Designing a nanobody against a DUF6876 protein

The target is a DUF6876 domain-containing protein from Hyphomicrobiales.

Target sequence: MTTRKKLNPAIMAQFTGSETFYRYGLAGDILFTEGVKYVADIAGAYWLLDIICIANVYEPKVRAEEFQLWVLCVGDNATSIVTCDDGNGNIVYEQVLNFTDFPEPGIRLYFCNGTILLPSEY

Starting nanobody, numbered sequentially rather than by an antibody scheme: EVQLVESGGGLVQAGGSLRLFCAASGFTVSEYVMAWLRQAPGKRREWVALILYFGIKYYADSVKDRFTISRDNAKNTVSLQMNSLKPEDTAIYFCARGSVGEEPLWGQGTQVTVSS

The predicted pose of the binder on its target:
């Protein structure tokens, strides 16, 4: 049984690095950190990791970026957006979502060196 | 029991069409990344098409514009429409289920043979 809770910013800030990494199994050798696993477990957000991982295999503009900033923006309506930029504001991926139960206002994740991580773990 | 069962394979002439089906039981296809892969004799298994959440789809360059992946949530199936088939499309086609942190679930595959 999965219970979804609000993401606690104080707990998230405690993830400053990772000694354990988790492997994405379907498409490639992409890893994610303990902090990202916490977010995915608490927010039920493995679908977001799937989007990031698959884009890194099959979206040329995403694959071309060594450093990626992924942002999920969750509004107070049912519509939200996932974007990826190069860390300098140049958007290389955008997907409008028709529904998510991810907590407002969303989340920021980094991707670099084959790994999804929290900004606090960078 | 969690299962994937592929069907619809067979022998077809080049230029023809086939539609493959993947029936899922024990889980809901819309809750996972679903994929078609294929393996030709002597070759590594390669991805063909993926269907994700929110209508997101990806295709291998070799099949783009000829193959269409789709999902039927009412029947809990994923399908692959294959048009303009070429002899190099000959392979065993596998349906797969995936998500981050899980081992992929595979079907047993269905043979597609395209004759010239």
């Amino acid at each position: 049984m999965t219970t979804r809770k609000k993401l606690n910013p104080a707990i998230m800030a405690q993830f400053t690095g990772s000694e354990t990494f988790y492997r994405y199994g379907l498409a490639g050798d992409i890893l994610f950190t303990e902090g990202v696993k916490y977010v995915a477990d608490i927010a039920g957000a493995y679908w977001l990791l799937d989007i990031i991982c698959i884009a890194n295999v099959y979206e040329p503009k995403v694959r071309a970026e060594e450093f990626q900033l992924w942002v999920l923006c969750v509004g107070d309506n049912a519509t939200s957006i996932v974007t990826c930029d190069d860390g300098n504001g140049n958007i290389v991926y955008e997907q409008v979502l028709n529904f998510t139960d991810f907590p407002e206002p969303g989340i920021r994740l980094y991707f670099c060196n084959g790994t999804i991580l929290l900004p606090s773990e960078y | 029991e969690v299962q994937l069962v592929e069907s619809g394979g067979g022998l077809v002439q080049a230029g023809g069409s086939l539609r493959l089906f993947c029936a899922a039981s024990g889980f809901t296809v819309s809750e996972y990344v679903m994929a078609w892969l294929r393996q030709a004799p002597g070759k590594r298994r390669e991805w063909v098409a993926l269907i994700l959440y929110f209508g997101i789809k990806y295709y291998a360059d070799s099949v783009k514009d000829r193959f269409t992946i789709s999902r039927d949530n009412a029947k809990n199936t994923v399908s692959l429409q294959m048009n303009s088939l070429k002899p190099e499309d000959t392979a065993i086609y596998f349906c797969a289920r995936g998500s981050v942190g899980e081992e992929p679930l595979w079907g047993q595959g269905t043979q597609v043979t395209v004759s010239s």

All structures and changes in binding here are computed predictions, not measurements.

Problem: The first mutant combines L52F in CDR2 with G98L and V100R in CDR3. Binder L52 rests on target I54, and binder G98 grazes target L26. Binder V100 nestles among target Y24, F32, Y46, L49 and D50, its backbone hydrogen-bonding to that aspartate. What happens?

Solution: Predicted binding is greatly reduced, and no reliable pose emerges. Arginine may suit valine's largely hydrophobic pocket poorly, but the edits cannot be judged separately.

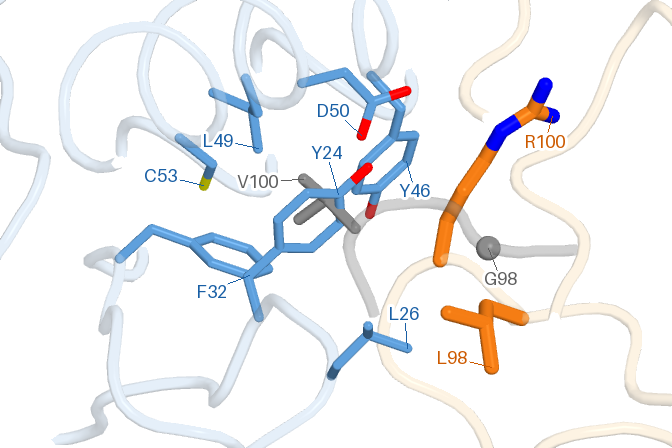
V100R and G98L near target Y24, L26, F32 and Y46, with old side chains gray, new ones orange and target residues blue. Dashes in these pictures mark polar contacts in a single prediction; the text follows the consensus of the predictions, so the two can differ.

Problem: In CDR1, binder V33 touches target L26 and D50. Binder G98 skims that leucine, and binder S99 hydrogen-bonds to that aspartate. How do V33N, G98Y and S99A fare together?

Solution: The mutant underperforms badly in silico and cannot be placed with confidence. Lost hydrophobic contact, added bulk or the missing hydroxyl could each contribute.

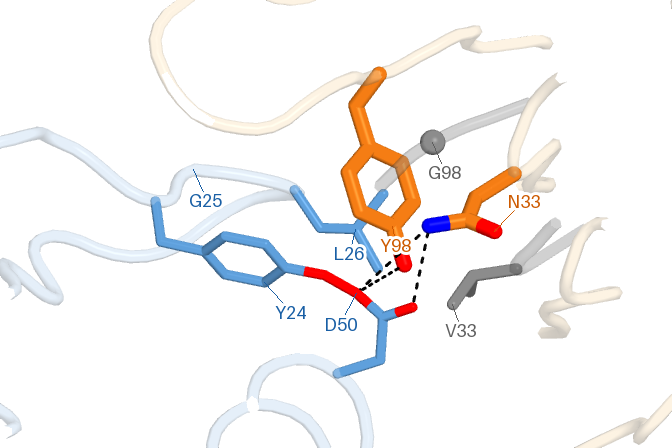
G98Y and V33N near target Y24, G25, L26 and D50.

Problem: Binder Y58, in CDR2, lies against target I54, Y58 and E59 and hydrogen-bonds to the glutamate. What does Y58Q do?

Solution: Predicted binding is reduced, and the pose is uncertain. Glutamine can form hydrogen bonds but probably cannot replace the ring's broad packing surface.

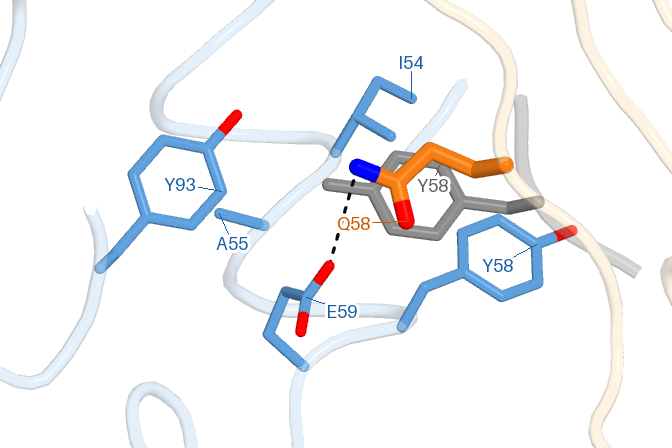
Y58Q near target I54, Y58 and E59.

Problem: Binder Y53 touches target W47 and hydrogen-bonds to target D50, binder I56 meets target I51 and Q95, and binder E103 has no steady partner. What follows from Y53P, I56K and E103K?

Solution: This combination underperforms in silico. The lysine at 56 forms a salt bridge with target E59, the proline keeps only target W47, and binder P104 leaves target G25. The losses may outweigh the new charge pair.

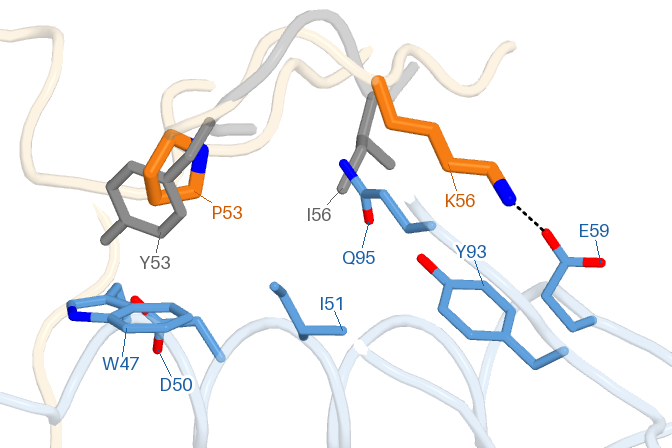
I56K and Y53P near target W47, D50, E59 and Q95.

Problem: Binder S99, in CDR3, hydrogen-bonds to target D50. What about S99R?

Solution: Predicted binding is improved, and this mutant becomes the parent sequence. The arginine lies against target Y46, so its reach probably supplies packing that serine cannot.

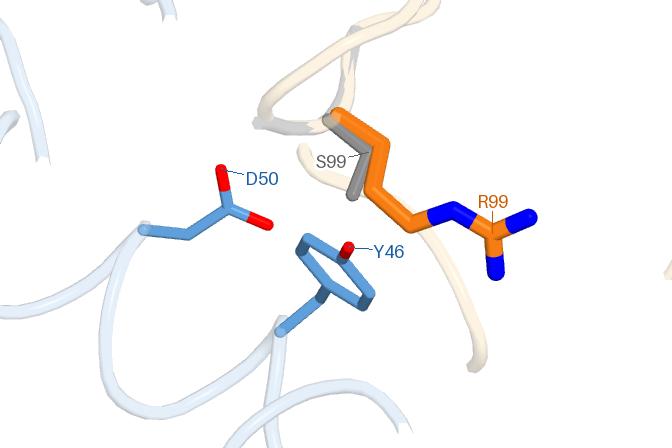
S99R near target Y46 and D50.

Problem: The next mutant carries I56K, Y58L and G98L. The isoleucine contacts target I51 and Q95, the tyrosine meets target I54, Y58 and E59, and the glycine brushes target L26. How does it compare?

Solution: It severely underperforms the parent sequence in silico, with no dependable pose. Removing the aromatic ring is a plausible cause, given Y58Q, though it is not isolated here.

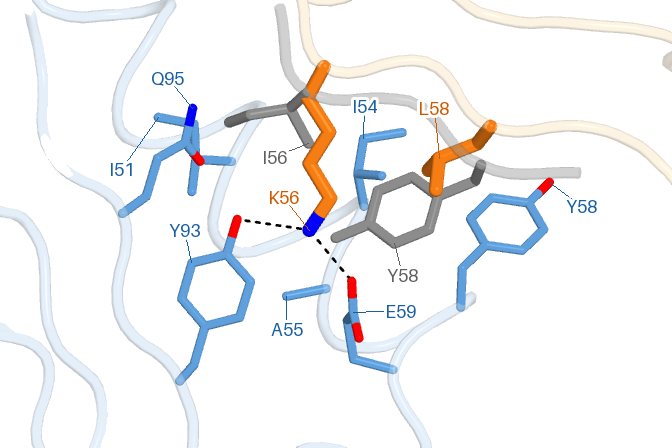
Y58L and I56K near target I51, I54, Y58 and E59.

Problem: Binder L52 now touches target I51 and I54, binder Y58 hydrogen-bonds to target E59, and binder V100 occupies its pocket. What comes of L52E, Y58H and V100L?

Solution: Predicted binding is sharply reduced, leaving the new contacts uncertain. Disturbing several packing sites at once may be too much for the interface.

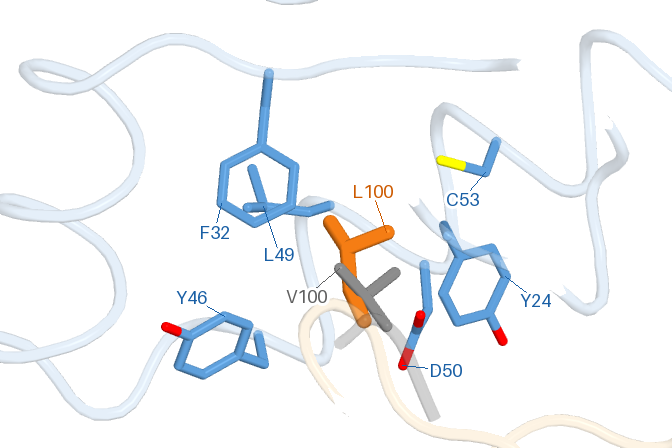
V100L near target Y24, F32, Y46 and L49.

Problem: Binder Y53 sits against target W47 and D50, hydrogen-bonding to the latter. What is the effect of Y53W?

Solution: The mutant underperforms in silico. Tryptophan keeps target W47 but loses the aspartate, and binder F54 parts from target I51. The larger ring apparently does not make up for these losses.

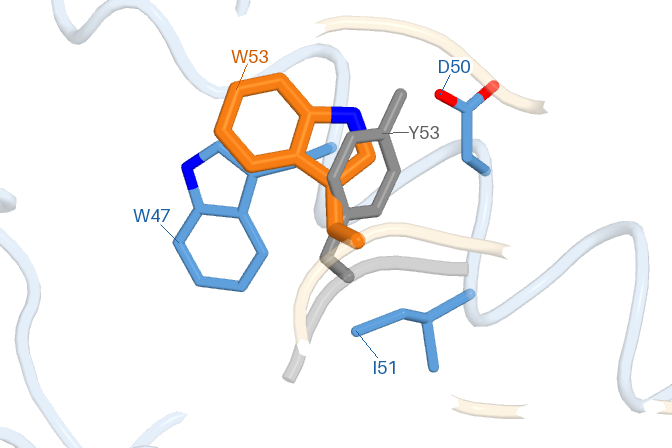
Y53W near target W47, D50 and I51.

Problem: Binder R99 leans on target Y46. How does R99N fare?

Solution: Predicted binding is reduced. Asparagine only grazes target Y24 and D50, and is probably too short to reproduce arginine's packing.

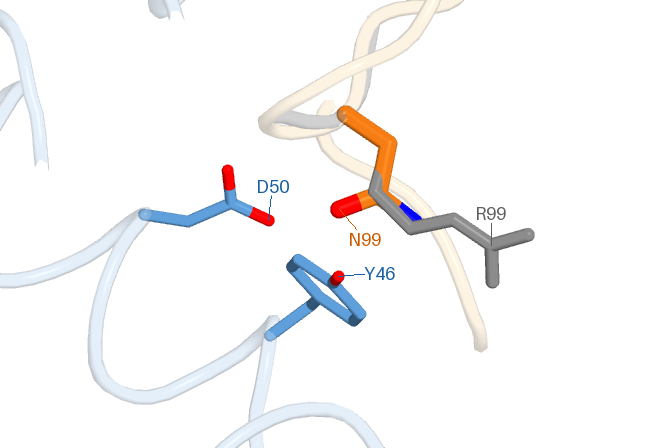
R99N near target Y46 and D50.

Problem: Target aromatics Y24, F32 and Y46 help enclose binder V100. What happens with V100Y?

Solution: Tyrosine underperforms valine in silico. It keeps most pocket contacts and the backbone hydrogen bond, but no longer packs against target D50. The ring may be too large to sit comfortably.

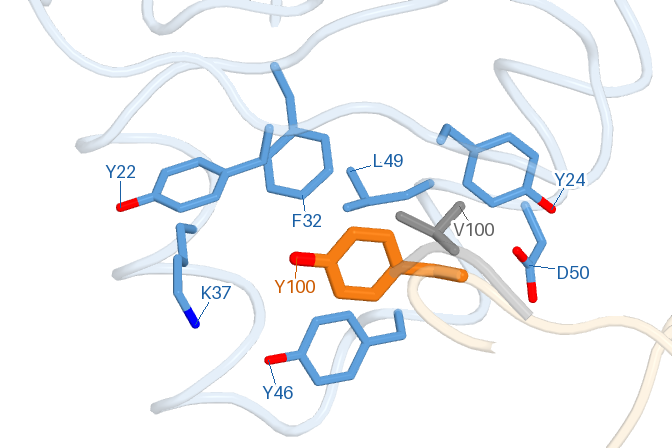
V100Y near target Y24, F32, Y46 and D50.

Problem: The same binder valine also touches target L49 and D50. What about V100K?

Solution: Predicted binding is greatly reduced, with no trustworthy pose. Burying a charge among hydrophobic residues is probably costly despite the nearby aspartate, which also fits the mutant containing V100R.

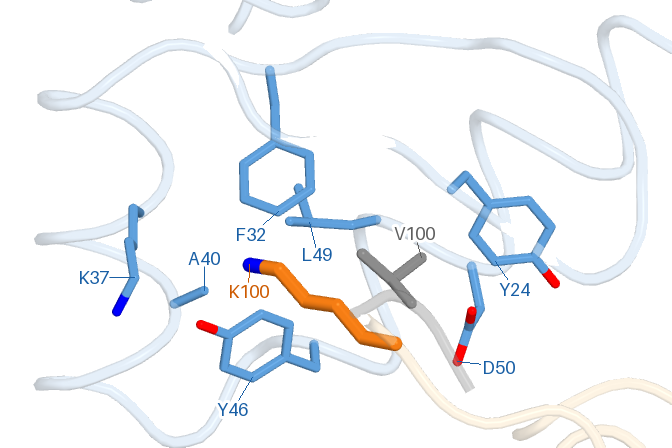
V100K, laid onto the parent's pose, near target Y24, F32, Y46 and D50.

Problem: Y53F removes the hydroxyl from the binder tyrosine that contacts target W47 and D50. What is the result?

Solution: In silico, the mutant underperforms. Phenylalanine retains only target W47, and binder F54 loses target I51, although binder G101 gains a backbone hydrogen bond with target R23. As with tryptophan, giving up the bond to the aspartate seems costly in this parent sequence.

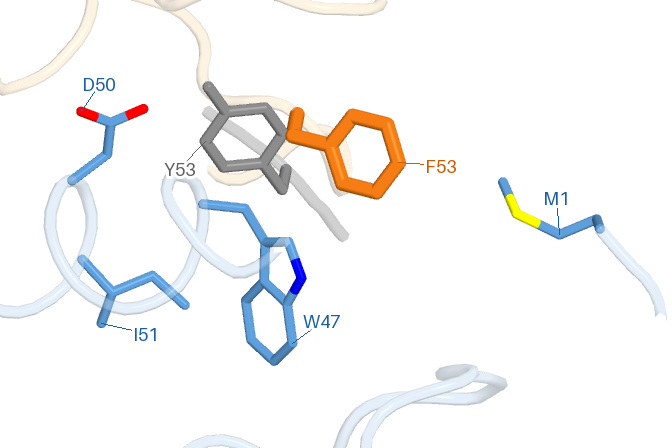
Y53F near target W47, D50 and I51.

Problem: L52D, Y53P and I56K arrive together in CDR2. The leucine touches target I51 and I54, the tyrosine target W47 and D50, and the isoleucine target I51 and Q95. Which way does the prediction go?

Solution: The mutant outperforms the parent sequence in silico, and all three edits carry forward. Binder D52 hydrogen-bonds to target Q95, while binder K56 forms a salt bridge with target E59 and lies along target Y93 and Q95. The proline has no lasting contact, and the backbones of binder G101 and target R23 hydrogen-bond. These polar links may repay the loss of tyrosine. Y53P and I56K underperform earlier with E103K and without L52D or S99R, so context appears to matter, and no single edit earns the credit.

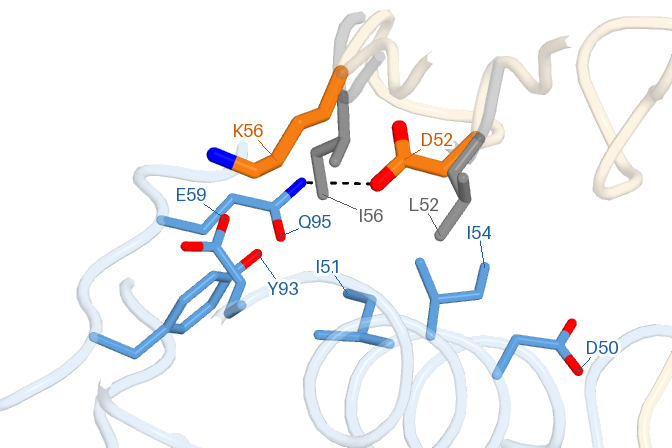
I56K and L52D near target E59, Y93 and Q95.

Problem: Binder G98 makes only glancing contact with target L26 and D50. What does G98L do alone?

Solution: Predicted binding is improved, and the edit joins the parent sequence. Leucine settles against target L26, which binder P104 releases, and probably covers this hydrophobic residue better. The earlier mutants containing G98L presumably suffer from their other edits or different backgrounds.

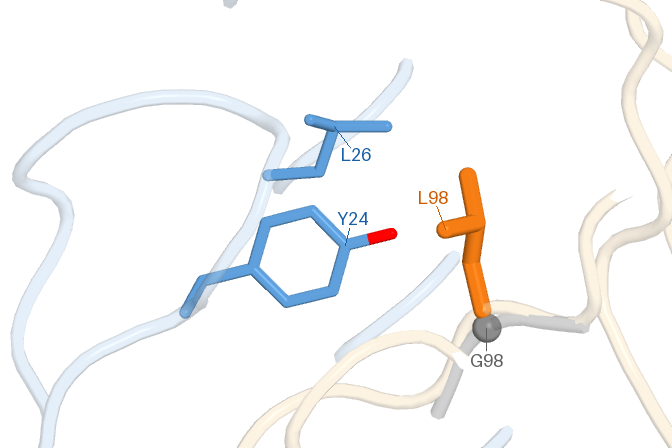
G98L near target Y24 and L26.

Problem: Binder R99 now forms a salt bridge with target D50 as well as resting on target Y46. How does R99V compare?

Solution: It underperforms by a wide margin in silico. Valine merely brushes target G25, suggesting that both length and charge matter here.

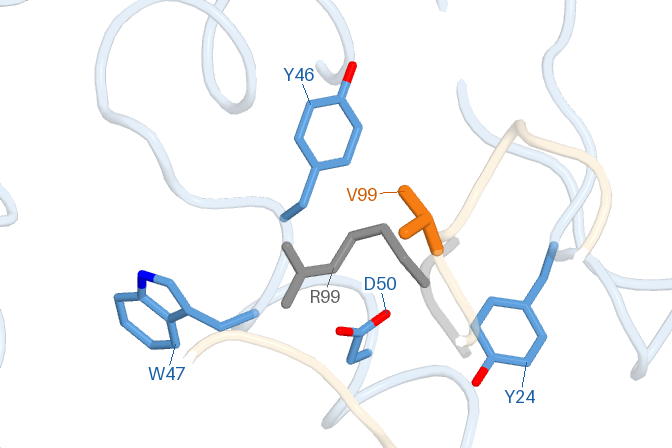
R99V near target Y46 and D50.

Problem: Binder L98 contacts target L26. What follows from L98V?

Solution: Predicted binding is essentially unchanged, so the parent sequence keeps leucine. Valine touches target Y24 and L26, and either aliphatic side chain seems adequate.

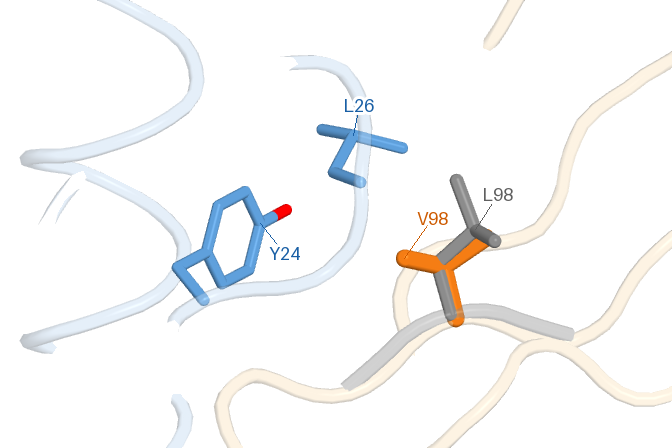
L98V near target Y24 and L26.

Problem: Binder F54, in CDR2, rests against target W47, I51 and L97. What does F54I do?

Solution: Predicted binding is reduced. Isoleucine meets target I51, Q95 and L97, leaving target W47 to binder P53. Binder D52 loses its hydrogen bond to target Q95, and binder K56 and V100 lose packing against target Y93 and D50, respectively. The ring may help seat the wider interface.

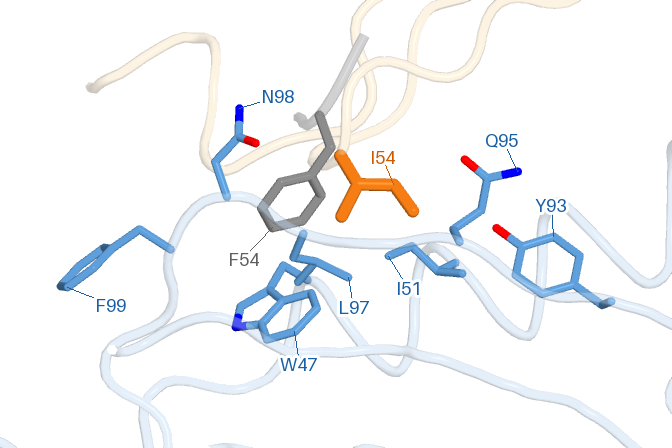
F54I near target W47, I51, Q95 and L97.

The best design carries L52D, Y53P, I56K, G98L and S99R. It far outperforms the starting nanobody in silico, with a confidently modelled interface.

Final sequence: EVQLVESGGGLVQAGGSLRLFCAASGFTVSEYVMAWLRQAPGKRREWVALIDPFGKKYYADSVKDRFTISRDNAKNTVSLQMNSLKPEDTAIYFCARLRVGEEPLWGQGTQVTVSS

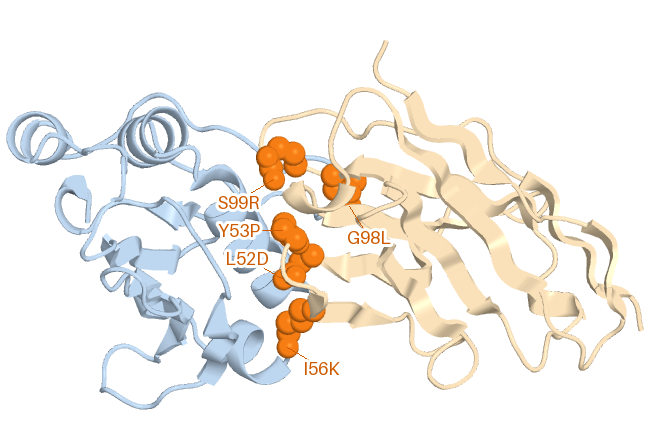
The final complex, with the target pale blue, the binder pale orange and side chains that differ from the start as orange spheres.

The predictions favor a binder that covers the target's helical stretch from Y46 to Y58 and adds polar links around it. In CDR3, they favor leucine or valine at 98 against target L26, arginine at 99 for target Y46 and D50, and a compact valine at 100 in the hydrophobic pocket. In CDR2, they favor aromatic F54 and Y58, plus D52, P53 and K56 as a set that reaches target Q95 and E59. Binder V33 and framework residues W47 and L50 add packing, though none is tested alone.

The same predictions argue against positive charge or a bulky ring at binder position 100, shorter side chains at 99, removing the rings at 54 or 58, and surrendering the hydrogen bond at 53 without compensating edits nearby.